The target is a cold-shock protein from Gammaproteobacteria, a member of a family of small proteins that bind single-stranded nucleic acids. The site of interest combines an aromatic face on its strands with neighbouring loops rich in aspartate, and the binder is an antibody Fv.

Target sequence: MERLTGKVKWFNDAKGLGFIKREEDSDVFVHYKSIACDGHKTLRKGQAVSFCLSDTDFGLQAIEVQIEKEAQLAASVSH

Starting heavy and light variable domains: VH: EVQLVESGGGLVQPGGSLRLSCAASGYTFTSLIIHWVRQAPGKGLEWVGMINPRNGKTRFNPNFKDRFTISADTSKNTAYLQMNSLRAEDTAVYYCATGEGGSASFGYWGQGTLVTVSS VL: DIQMTQSPSSLSASVGDRVTITCKSSQSIYDDDYGYQLLAWYQQKPGKAPKLLIYWADTLESGVPSRFSGSGSGTDFTLTISSLQPEDFATYYCQQSLGGLWTFGQGTKVEIK

Folding the sequences together gives this model.
């Protein structure tokens, strides 16, 4: 399954739903159950995310949604 | 920007057939469902049916399923409404529409194309 | 199979008025799996395609003025325009989408008093 990237357009934490915007493509629906994390499943506007697409009766939704963080510029750690 | 443009409307005799086109642009064609909606002169909106271009699945308002078919050509980013056995009551403006899946609603519409069924 | 009934069929109002339009479904249109009401509102002006105003009963579409709001659950839904503007004279439609079948209400025409 191809992974895509986008940014959170908005997310309503109380209802657990929102949209991910993509460059030069349609917005993608996201439900909190599809957020791949162990704790409280939520998103914030502007977060970079990766996800897969799934078909529903209403169209595509995002699944396996992961919050992507800018790679930390860490000093090399000698092991 | 998502854009939809209908074409193929015109005058047709009762019992005839007509194929409407909905050309889509501004997004990945297979990422949104295409719906057909019609409006008879002076009347309300009526959902005709839909196609999911990703898998070819269609659904219809039960009033139309035996006379109308919906198809898509992903190589042309175009959906089609094939109308057969046309009647005067099918006279309407026909719109194609789409929207992001989770909203279950139509945020993008074409301009419509007029179909007139008359002797 | 779900019937959508709007009221009133038409109304007359003045600029600045608060307008309410109701929509009733013949059965609940709540989606248990996602926890939202499958109800949308559209505005249509003569000779133009409809414009989406509200989806999920109460969620305002991007770019729609905040004077529009939606409410309701189950079978009873309301569109409210808090202070009617000249550009708001139009016909309004509700729509349900439960089970992947779409049904419109018959429309409510809002006219200048």
């Amino acid at each position: 399954m191809e992974r895509l990237t986008g940014k959170v357009k908005w997310f309503n934490d109380a209802k657990g739903l929102g949209f991910i915007k993509r460059e030069e493509d349609s917005d993608v629906f996201v439900h909190y159950k599809s957020i791949a994390c162990d704790g409280h499943k939520t998103l914030r506007k502007g977060q970079a995310v990766s996800f897969c697409l799934s078909d529903t009766d209403f169209g595509l939704q995002a699944i396996e949604v992961q919050i992507e963080k800018e790679a930390q510029l860490a000093a090399s750690v000698s092991h | 920007e998502v854009q939809l443009v209908e074409s193929g409307g015109g005058l047709v005799q009762p019992g005839g057939s007509l194929r409407l086109s909905c050309a889509a642009s501004g997004y990945t064609f297979t990422s949104l469902i295409i719906h057909w909606v019609r409006q008879a002169p002076g009347k309300g909106l009526e959902w005709v049916g839909m196609i999911n271009p990703r898998n070819g699945k269609t659904r219809f308002n039960p009033n139309f399923k035996d006379r109308f078919t919906i198809s898509a050509d992903t190589s042309k980013n175009t959906a089609y409404l094939q109308m057969n056995s046309l009647r005067a009551e099918d006279t309407a403006v026909y719109y194609c529409a789409t929207g992001e899946g989770g909203s279950a609603s139509f945020g993008y519409w074409g301009q419509g194309t007029l179909v007139t069924v008359s002797s | 199979d779900i019937q959508m009934t709007q009221s009133p069929s038409s109304l007359s109002a003045s600029v600045g008025d608060r307008v309410t339009i109701t929509c009733k479904s013949s059965q609940s249109i709540y989606d248990d799996d996602y926890g939202y009401q499958l109800l949308a509102w559209y505005q249509q002006k003569p000779g133009k395609a409809p414009k989406l105003l509200i989806y999920w009963a109460d969620t305002l579409e991007s770019g729609v003025p905040s004077r529009f709001s939606g409410s309701g659950s189950g079978t009873d839904f309301t569109l409210t325009i808090s202070s009617l503007q000249p550009e708001d004279f139009a016909t309004y439609y509700c729509q349900q989408s439960l089970g992947g079948l779409w049904t419109f209400g018959q429309g409510t025409k809002v006219e200048i008093k």

Numbering runs sequentially along each chain shown. Antibody residues carry the prefix H: or L:, and unprefixed residues belong to the target. All structures and outcomes here come from computation, with no affinity measured.

The target's strands display Trp10, Leu17, Phe19 and Phe29. One loop carries Arg22, Asp25, Ser26 and Asp27, and another stretch, from Asp55 to Gln61, presents Asp57 and Phe58. Each variant is compared with its parent sequence, the best design up to that point.

## Variant 1: H:I33Y

In CDR-H1, H:Ile33 rests against Phe58 and Gly59. Replacing it with tyrosine is predicted to boost binding, and the variant becomes the parent sequence.

H:Tyr33 keeps both contacts and adds a hydrogen bond to the backbone of Thr56. Nearby, H:Arg59 gains a hydrogen bond to the Asp57 backbone, while H:Lys57 loses its salt bridge to that residue. Tyrosine probably suits this loop because its ring covers nonpolar surface while its hydroxyl reaches a polar group that isoleucine cannot satisfy.

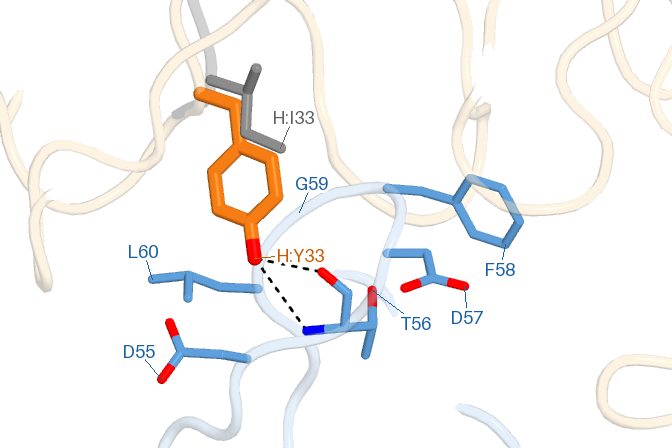
H:I33Y beside target residues Asp55 to Leu60, with the old side chain in gray, the new one in orange and the target in blue. The close-ups each come from a single predicted structure, whose polar contacts are dashed; a bond that most other predictions lack is treated as absent in the text.

## Variant 2: H:R59F/H:G102R

H:Arg59 in CDR-H2 holds Asp57 through a salt bridge and a backbone hydrogen bond, while H:Gly102 in CDR-H3 only grazes Phe29. Predicted affinity falls sharply with this pair, and the parent sequence stays.

The complex cannot be modelled reliably, so there are no new contacts to interpret. Phenylalanine cannot supply arginine's charge pairing, and a long charged side chain may fit poorly beside Phe29. Either or both could be responsible.

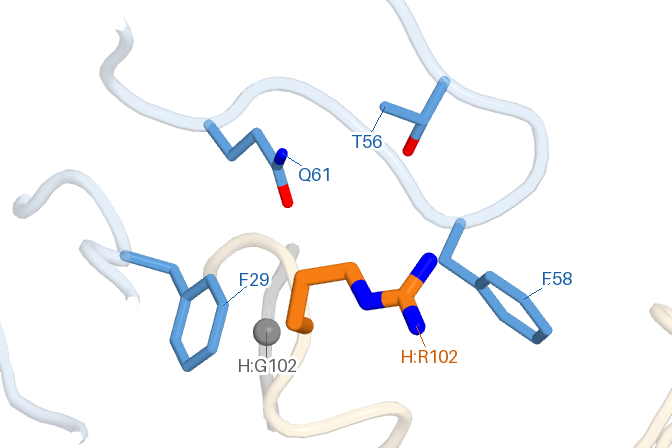
H:G102R with target residues Phe29, Thr56, Phe58 and Gln61.

## Variant 3: H:L32T

H:Leu32 in CDR-H1 lies against Ser26. With threonine in its place, the variant underperforms in silico and is dropped.

H:Thr32 makes no consistent contact with the target. In the light chain, L:Asp33 gains a backbone hydrogen bond to Lys33, but L:Tyr34 loses contact with Phe29. The short, branched threonine probably lacks the reach to fill the space beside Ser26.

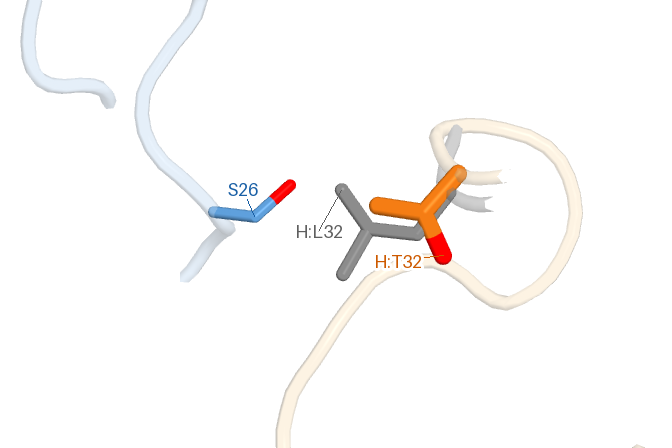
H:L32T next to target Ser26.

## Variant 4: L:G99K

L:Gly99 in CDR-L3 has only a glancing contact with Asp57. Lysine here leaves predicted affinity essentially unchanged, so the parent sequence is retained.

L:Lys99 brushes Asp57 and Phe58 without forming a salt bridge. A flexible side chain at the rim can likely remain in solvent, where being near an opposite charge earns little.

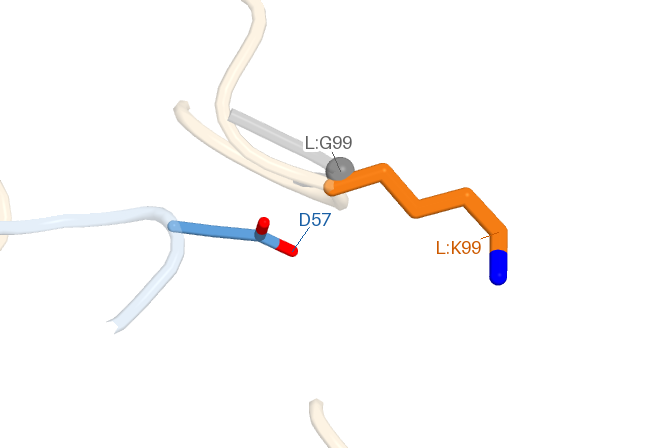
L:G99K near target Asp57.

## Variant 5: H:G102I

This substitution puts isoleucine at H:Gly102, the CDR-H3 residue that skims Phe29. It is predicted to diminish binding and is not kept.

H:Ile102 does settle against Phe19 and Phe29. However, H:Glu100 loses contact with Asp27, L:Trp56 loses contact with Trp10, and H:Arg59 loses its hydrogen bond to the Asp57 backbone. The added bulk seems to displace other parts of the interface, which would also fit the result with the pair containing arginine here.

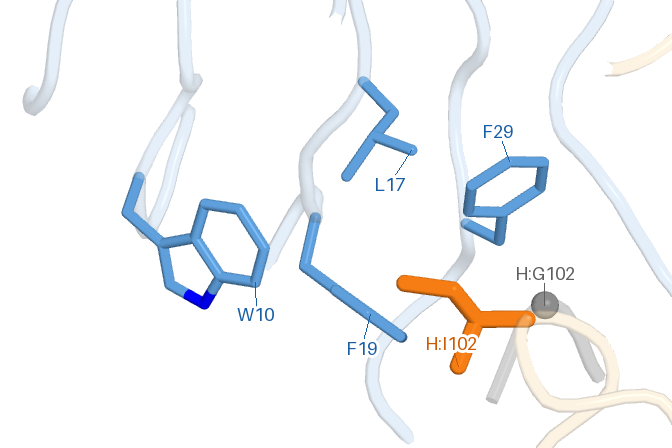
H:G102I with target residues Trp10, Leu17, Phe19 and Phe29.

## Variant 6: H:T28V

H:Thr28 in CDR-H1 hydrogen bonds to Asp25 through both its backbone and its side chain. The valine variant outperforms its parent in silico and is carried forward.

H:Val28 preserves the backbone bond and now nestles against Asp25. Valine has nearly the shape of threonine, with a methyl replacing the hydroxyl. The lost hydrogen bond may have been worth little, since water competes for exposed polar groups, though the contacts do not fully explain the gain.

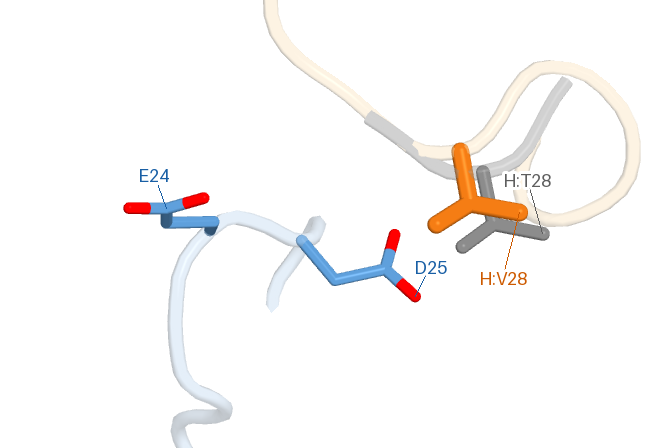
H:T28V beside target residues Glu24 and Asp25.

## Variant 7: H:T30S/H:G101P

H:Thr30 in CDR-H1 lightly touches Leu60, and H:Gly101 in CDR-H3 sits at the edge of Phe58, Gly59 and Leu60. Together, the substitutions are predicted to diminish binding greatly, and neither is kept.

H:Ser30 has no lasting target contact. H:Pro101 presses against Phe29 and Gly59, and L:Tyr36 picks up His31. Meanwhile, H:Val28 loses its backbone bond to Asp25, and H:Ser31 loses its hydrogen bonds to Arg22 and Asp25. Proline may reshape CDR-H3, or serine may loosen CDR-H1; the paired change cannot separate these possibilities.

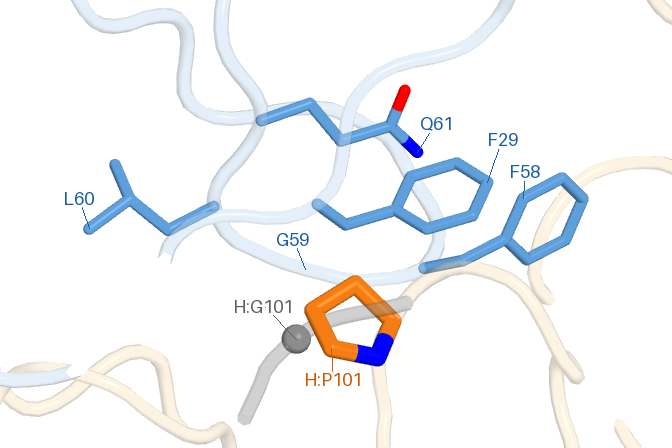
H:G101P with target residues Phe29 and Phe58 to Gln61.

## Variant 8: H:S31D/L:Y36R

H:Ser31 hydrogen bonds to Arg22 and Asp25, while L:Tyr36 in CDR-L1 covers Leu17 and Phe29. This variant underperforms by a wide margin in silico, leaving the parent sequence in place.

H:Asp31 forms a salt bridge with Arg22 and hydrogen bonds with Ser26, but also brings its negative charge close to Asp25. L:Arg36 keeps only the Phe29 contact. The backbone bond from H:Val28 to Asp25 disappears, as does the contact between L:Tyr34 and Phe29. Charge repulsion and poorer coverage of the nonpolar face are both plausible causes.

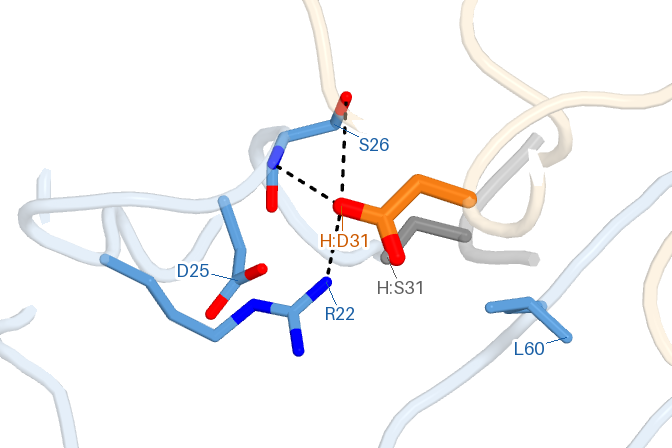
H:S31D among target residues Arg22, Asp25, Ser26 and Leu60.

## Variant 9: H:L32Y

Tyrosine replaces H:Leu32, the residue resting on Ser26. Predicted affinity falls steeply, and the leucine stays.

H:Tyr32 still meets Ser26, but the surrounding contacts suffer. H:Val28 loses its backbone bond to Asp25, H:Ser31 its bond to Arg22, and H:Glu100 its contact with Asp27. Where threonine seems too short, the rigid ring seems too large and may push this target loop away.

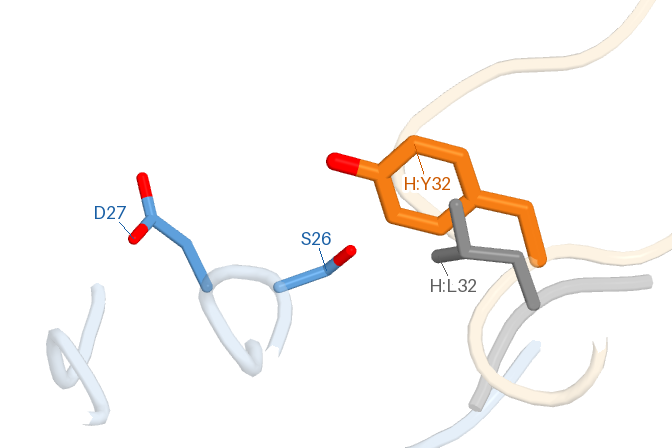
H:L32Y beside target residues Ser26 and Asp27.

## Variant 10: H:N55H

H:Asn55 in CDR-H2 makes marginal contact with Asp55. The histidine variant performs about as well as its parent in silico and is not adopted.

H:His55 hydrogen bonds to Asp55, and H:Tyr27 makes closer contact with Asp25. Because H:Asn52 and H:Arg54 already engage Asp55, a further partner may have little to add.

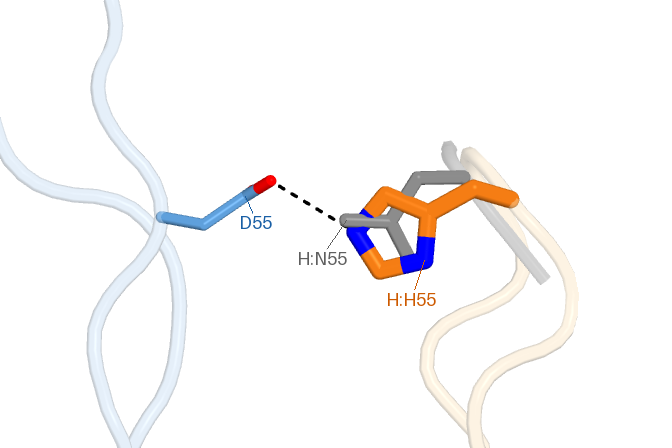
H:N55H next to target Asp55.

## Variant 11: H:Y27I

H:Tyr27 in CDR-H1 skirts Glu24, Asp25 and Ser26. Isoleucine at this position is predicted to diminish binding, so the parent sequence stands.

H:Ile27 has no persistent target contact, and the hydrogen bonds from H:Val28 to Asp25 and from H:Ser31 to Arg22 are lost. The tyrosine probably supports the shape of CDR-H1, so its light contacts would understate its role.

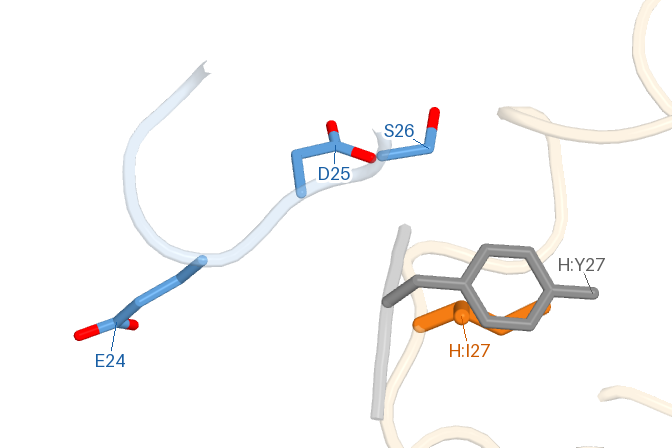
H:Y27I with target residues Glu24, Asp25 and Ser26.

## Variant 12: H:L32M

Here methionine takes the place of H:Leu32 against Ser26. Predicted affinity holds roughly steady, and leucine is retained.

H:Met32 maintains the Ser26 contact, although H:Glu100 loses contact with Phe19. Taken with the threonine and tyrosine variants, this suggests that the position suits a nonpolar side chain of about leucine's size.

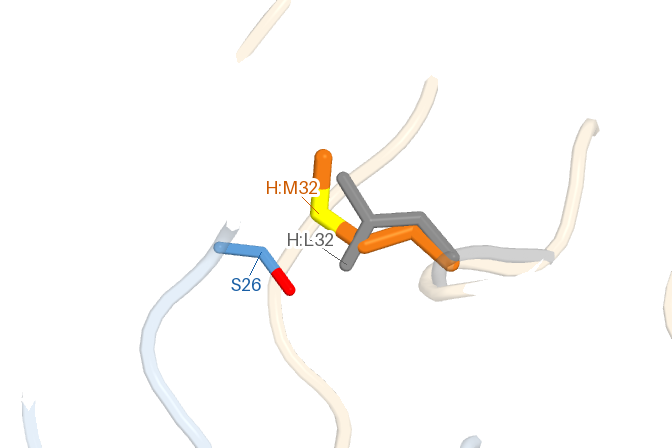
H:L32M next to target Ser26.

## Variant 13: H:S103T/L:D33E

H:Ser103 in CDR-H3 only brushes Phe19, and L:Asp33 in CDR-L1 lies at the fringe of His31 and Lys33. With these conservative substitutions, predicted affinity rises, and both enter the parent sequence.

H:Thr103 now sits against Phe19, plausibly using its extra methyl group. L:Glu33 makes a backbone hydrogen bond to Lys33, with no salt bridge evident. The small additions may improve the fit without crowding it, but neither is tested alone, so the credit cannot be divided.

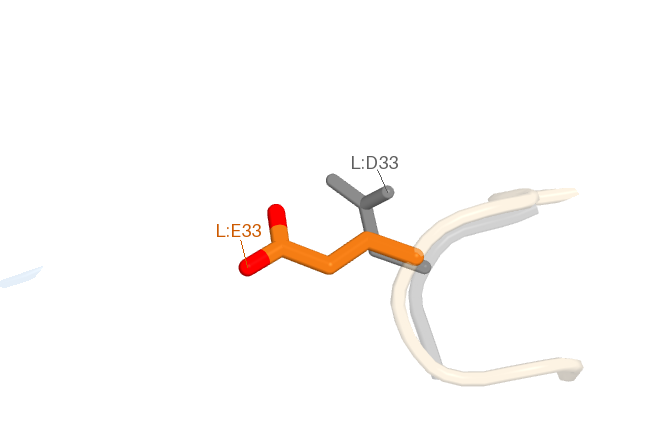
L:D33E, with no target residue near enough to be drawn.

## Variant 14: H:Y33I/L:G99N

H:Tyr33 bonds to the Thr56 backbone and lies against Phe58 and Gly59, while L:Gly99 grazes Asp57. Restoring the original isoleucine and introducing asparagine gives a variant that underperforms in silico and is set aside.

H:Ile33 keeps the Phe58 and Gly59 contacts but has no bond to Thr56, and L:Asn99 makes no regular target contact. H:Lys57 regains its salt bridge to Asp57 as H:Arg59 loses its backbone bond there. This reverses the changes of variant 1 and points toward the missing tyrosine, though the pair alone cannot establish that.

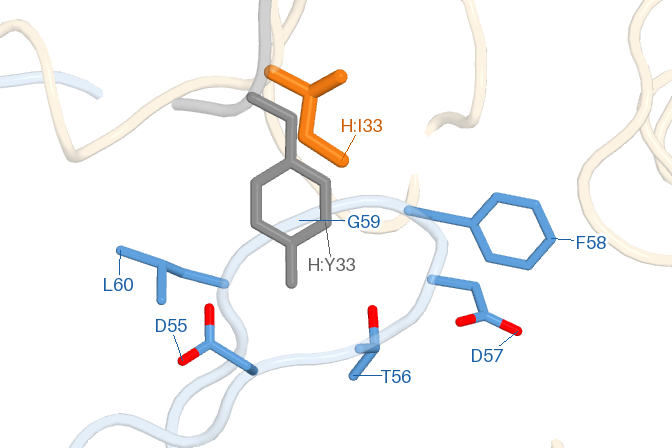
H:Y33I, from the paired substitution, with target residues Asp55 to Leu60.

## Variant 15: H:Y33I

This time only H:Tyr33 changes, at its position beside Thr56, Phe58 and Gly59. Predicted affinity falls, and the tyrosine is kept.

The Thr56 hydrogen bond is again missing, and the same exchange occurs around Asp57. The reversion is therefore enough to lower predicted binding without L:G99N. Hydrogen bonds to this loop's backbone appear to be worth more than the H:Lys57 salt bridge.

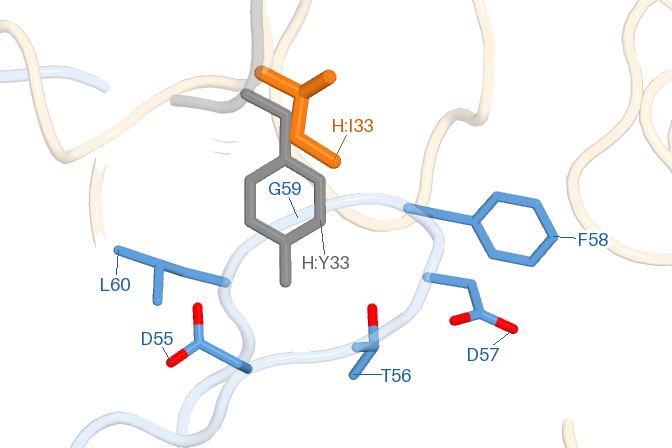
H:Y33I alone, with target residues Asp55 to Leu60.

## Variant 16: H:L32Y

Tyrosine again replaces H:Leu32 beside Ser26, now in the parent sequence carrying H:S103T/L:D33E. The substitution is predicted to diminish binding severely and is discarded.

H:Tyr32 makes only slight contact with Ser26, and the same links to Arg22, Asp25 and Asp27 vanish as in variant 9. Seeing this in both backgrounds strengthens the inference that the ring does not fit.

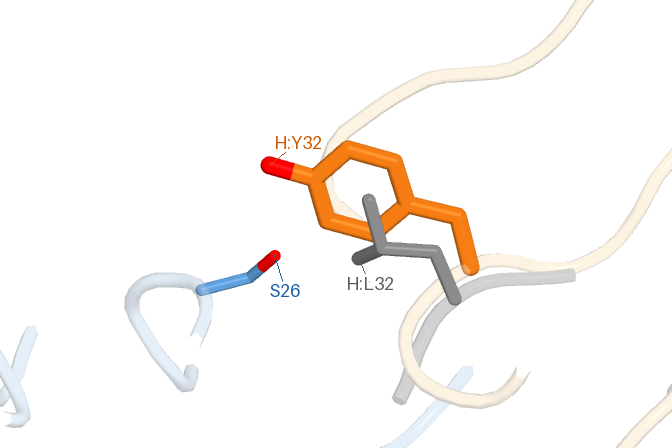
H:L32Y with target Ser26.

## What the target wants from a binder

The best design is variant 13, which differs from the start by H:T28V/H:I33Y/H:S103T/L:D33E. It outperforms the starting antibody by a large margin in silico, and its interface is modelled with confidence.

Final sequences: VH: EVQLVESGGGLVQPGGSLRLSCAASGYVFTSLYIHWVRQAPGKGLEWVGMINPRNGKTRFNPNFKDRFTISADTSKNTAYLQMNSLRAEDTAVYYCATGEGGTASFGYWGQGTLVTVSS VL: DIQMTQSPSSLSASVGDRVTITCKSSQSIYDDEYGYQLLAWYQQKPGKAPKLLIYWADTLESGVPSRFSGSGSGTDFTLTISSLQPEDFATYYCQQSLGGLWTFGQGTKVEIK

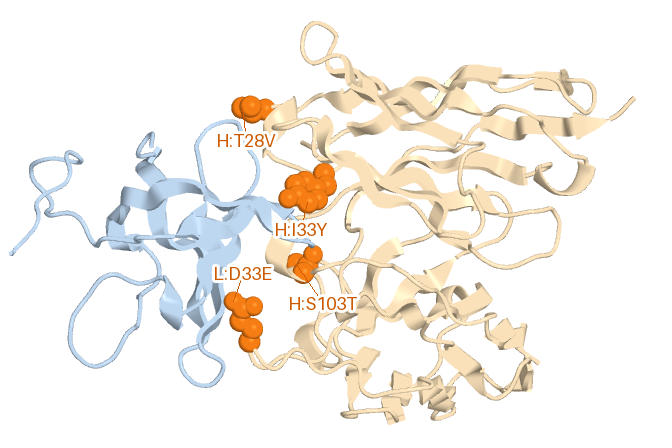
The whole final complex, with the target in pale blue, the binder in pale orange and the side chains that differ from the start as orange spheres.

On the strands, the predictions favor aromatic coverage. L:Trp56 spans Trp10, Leu17, Phe19 and Phe29, supported by L:Tyr36 and H:Thr103. At the margins, L:Tyr34 engages His31 and Gln61, L:Glu33 reaches Lys33 through a backbone bond, and L:Asp58 pairs with Lys15.

Around Phe58, the favored design offers a nonpolar cradle of H:Tyr33, H:Ala104, L:Leu38 and L:Trp102, with the tyrosine also bonding to the Thr56 backbone. The flanking acids meet positive partners, H:Arg54 for Asp55 and H:Arg59 for Asp57, while H:Asn52 adds a hydrogen bond to Asp55.

Along the loop from Arg22 to Asp27, the predictions favor a precisely fitting CDR-H1: supporting H:Tyr27, compact H:Val28, small and polar H:Ser31, and leucine or methionine at H:32. Loss of the H:Val28 backbone bond to Asp25 recurs among the poorest variants.

The predictions argue against a short polar residue or an aromatic ring at H:32, and against bulk at H:Gly102. Proline at H:101, aspartate at H:31, arginine at L:36 and loss of H:Arg59 also warrant caution, although each appears only in a pair. Extra polar groups at H:55 and L:99 bring no predicted benefit. Overall, the predictions favor substitutions that refine the fit while leaving the neighbouring hydrogen bonds and aromatic contacts in place.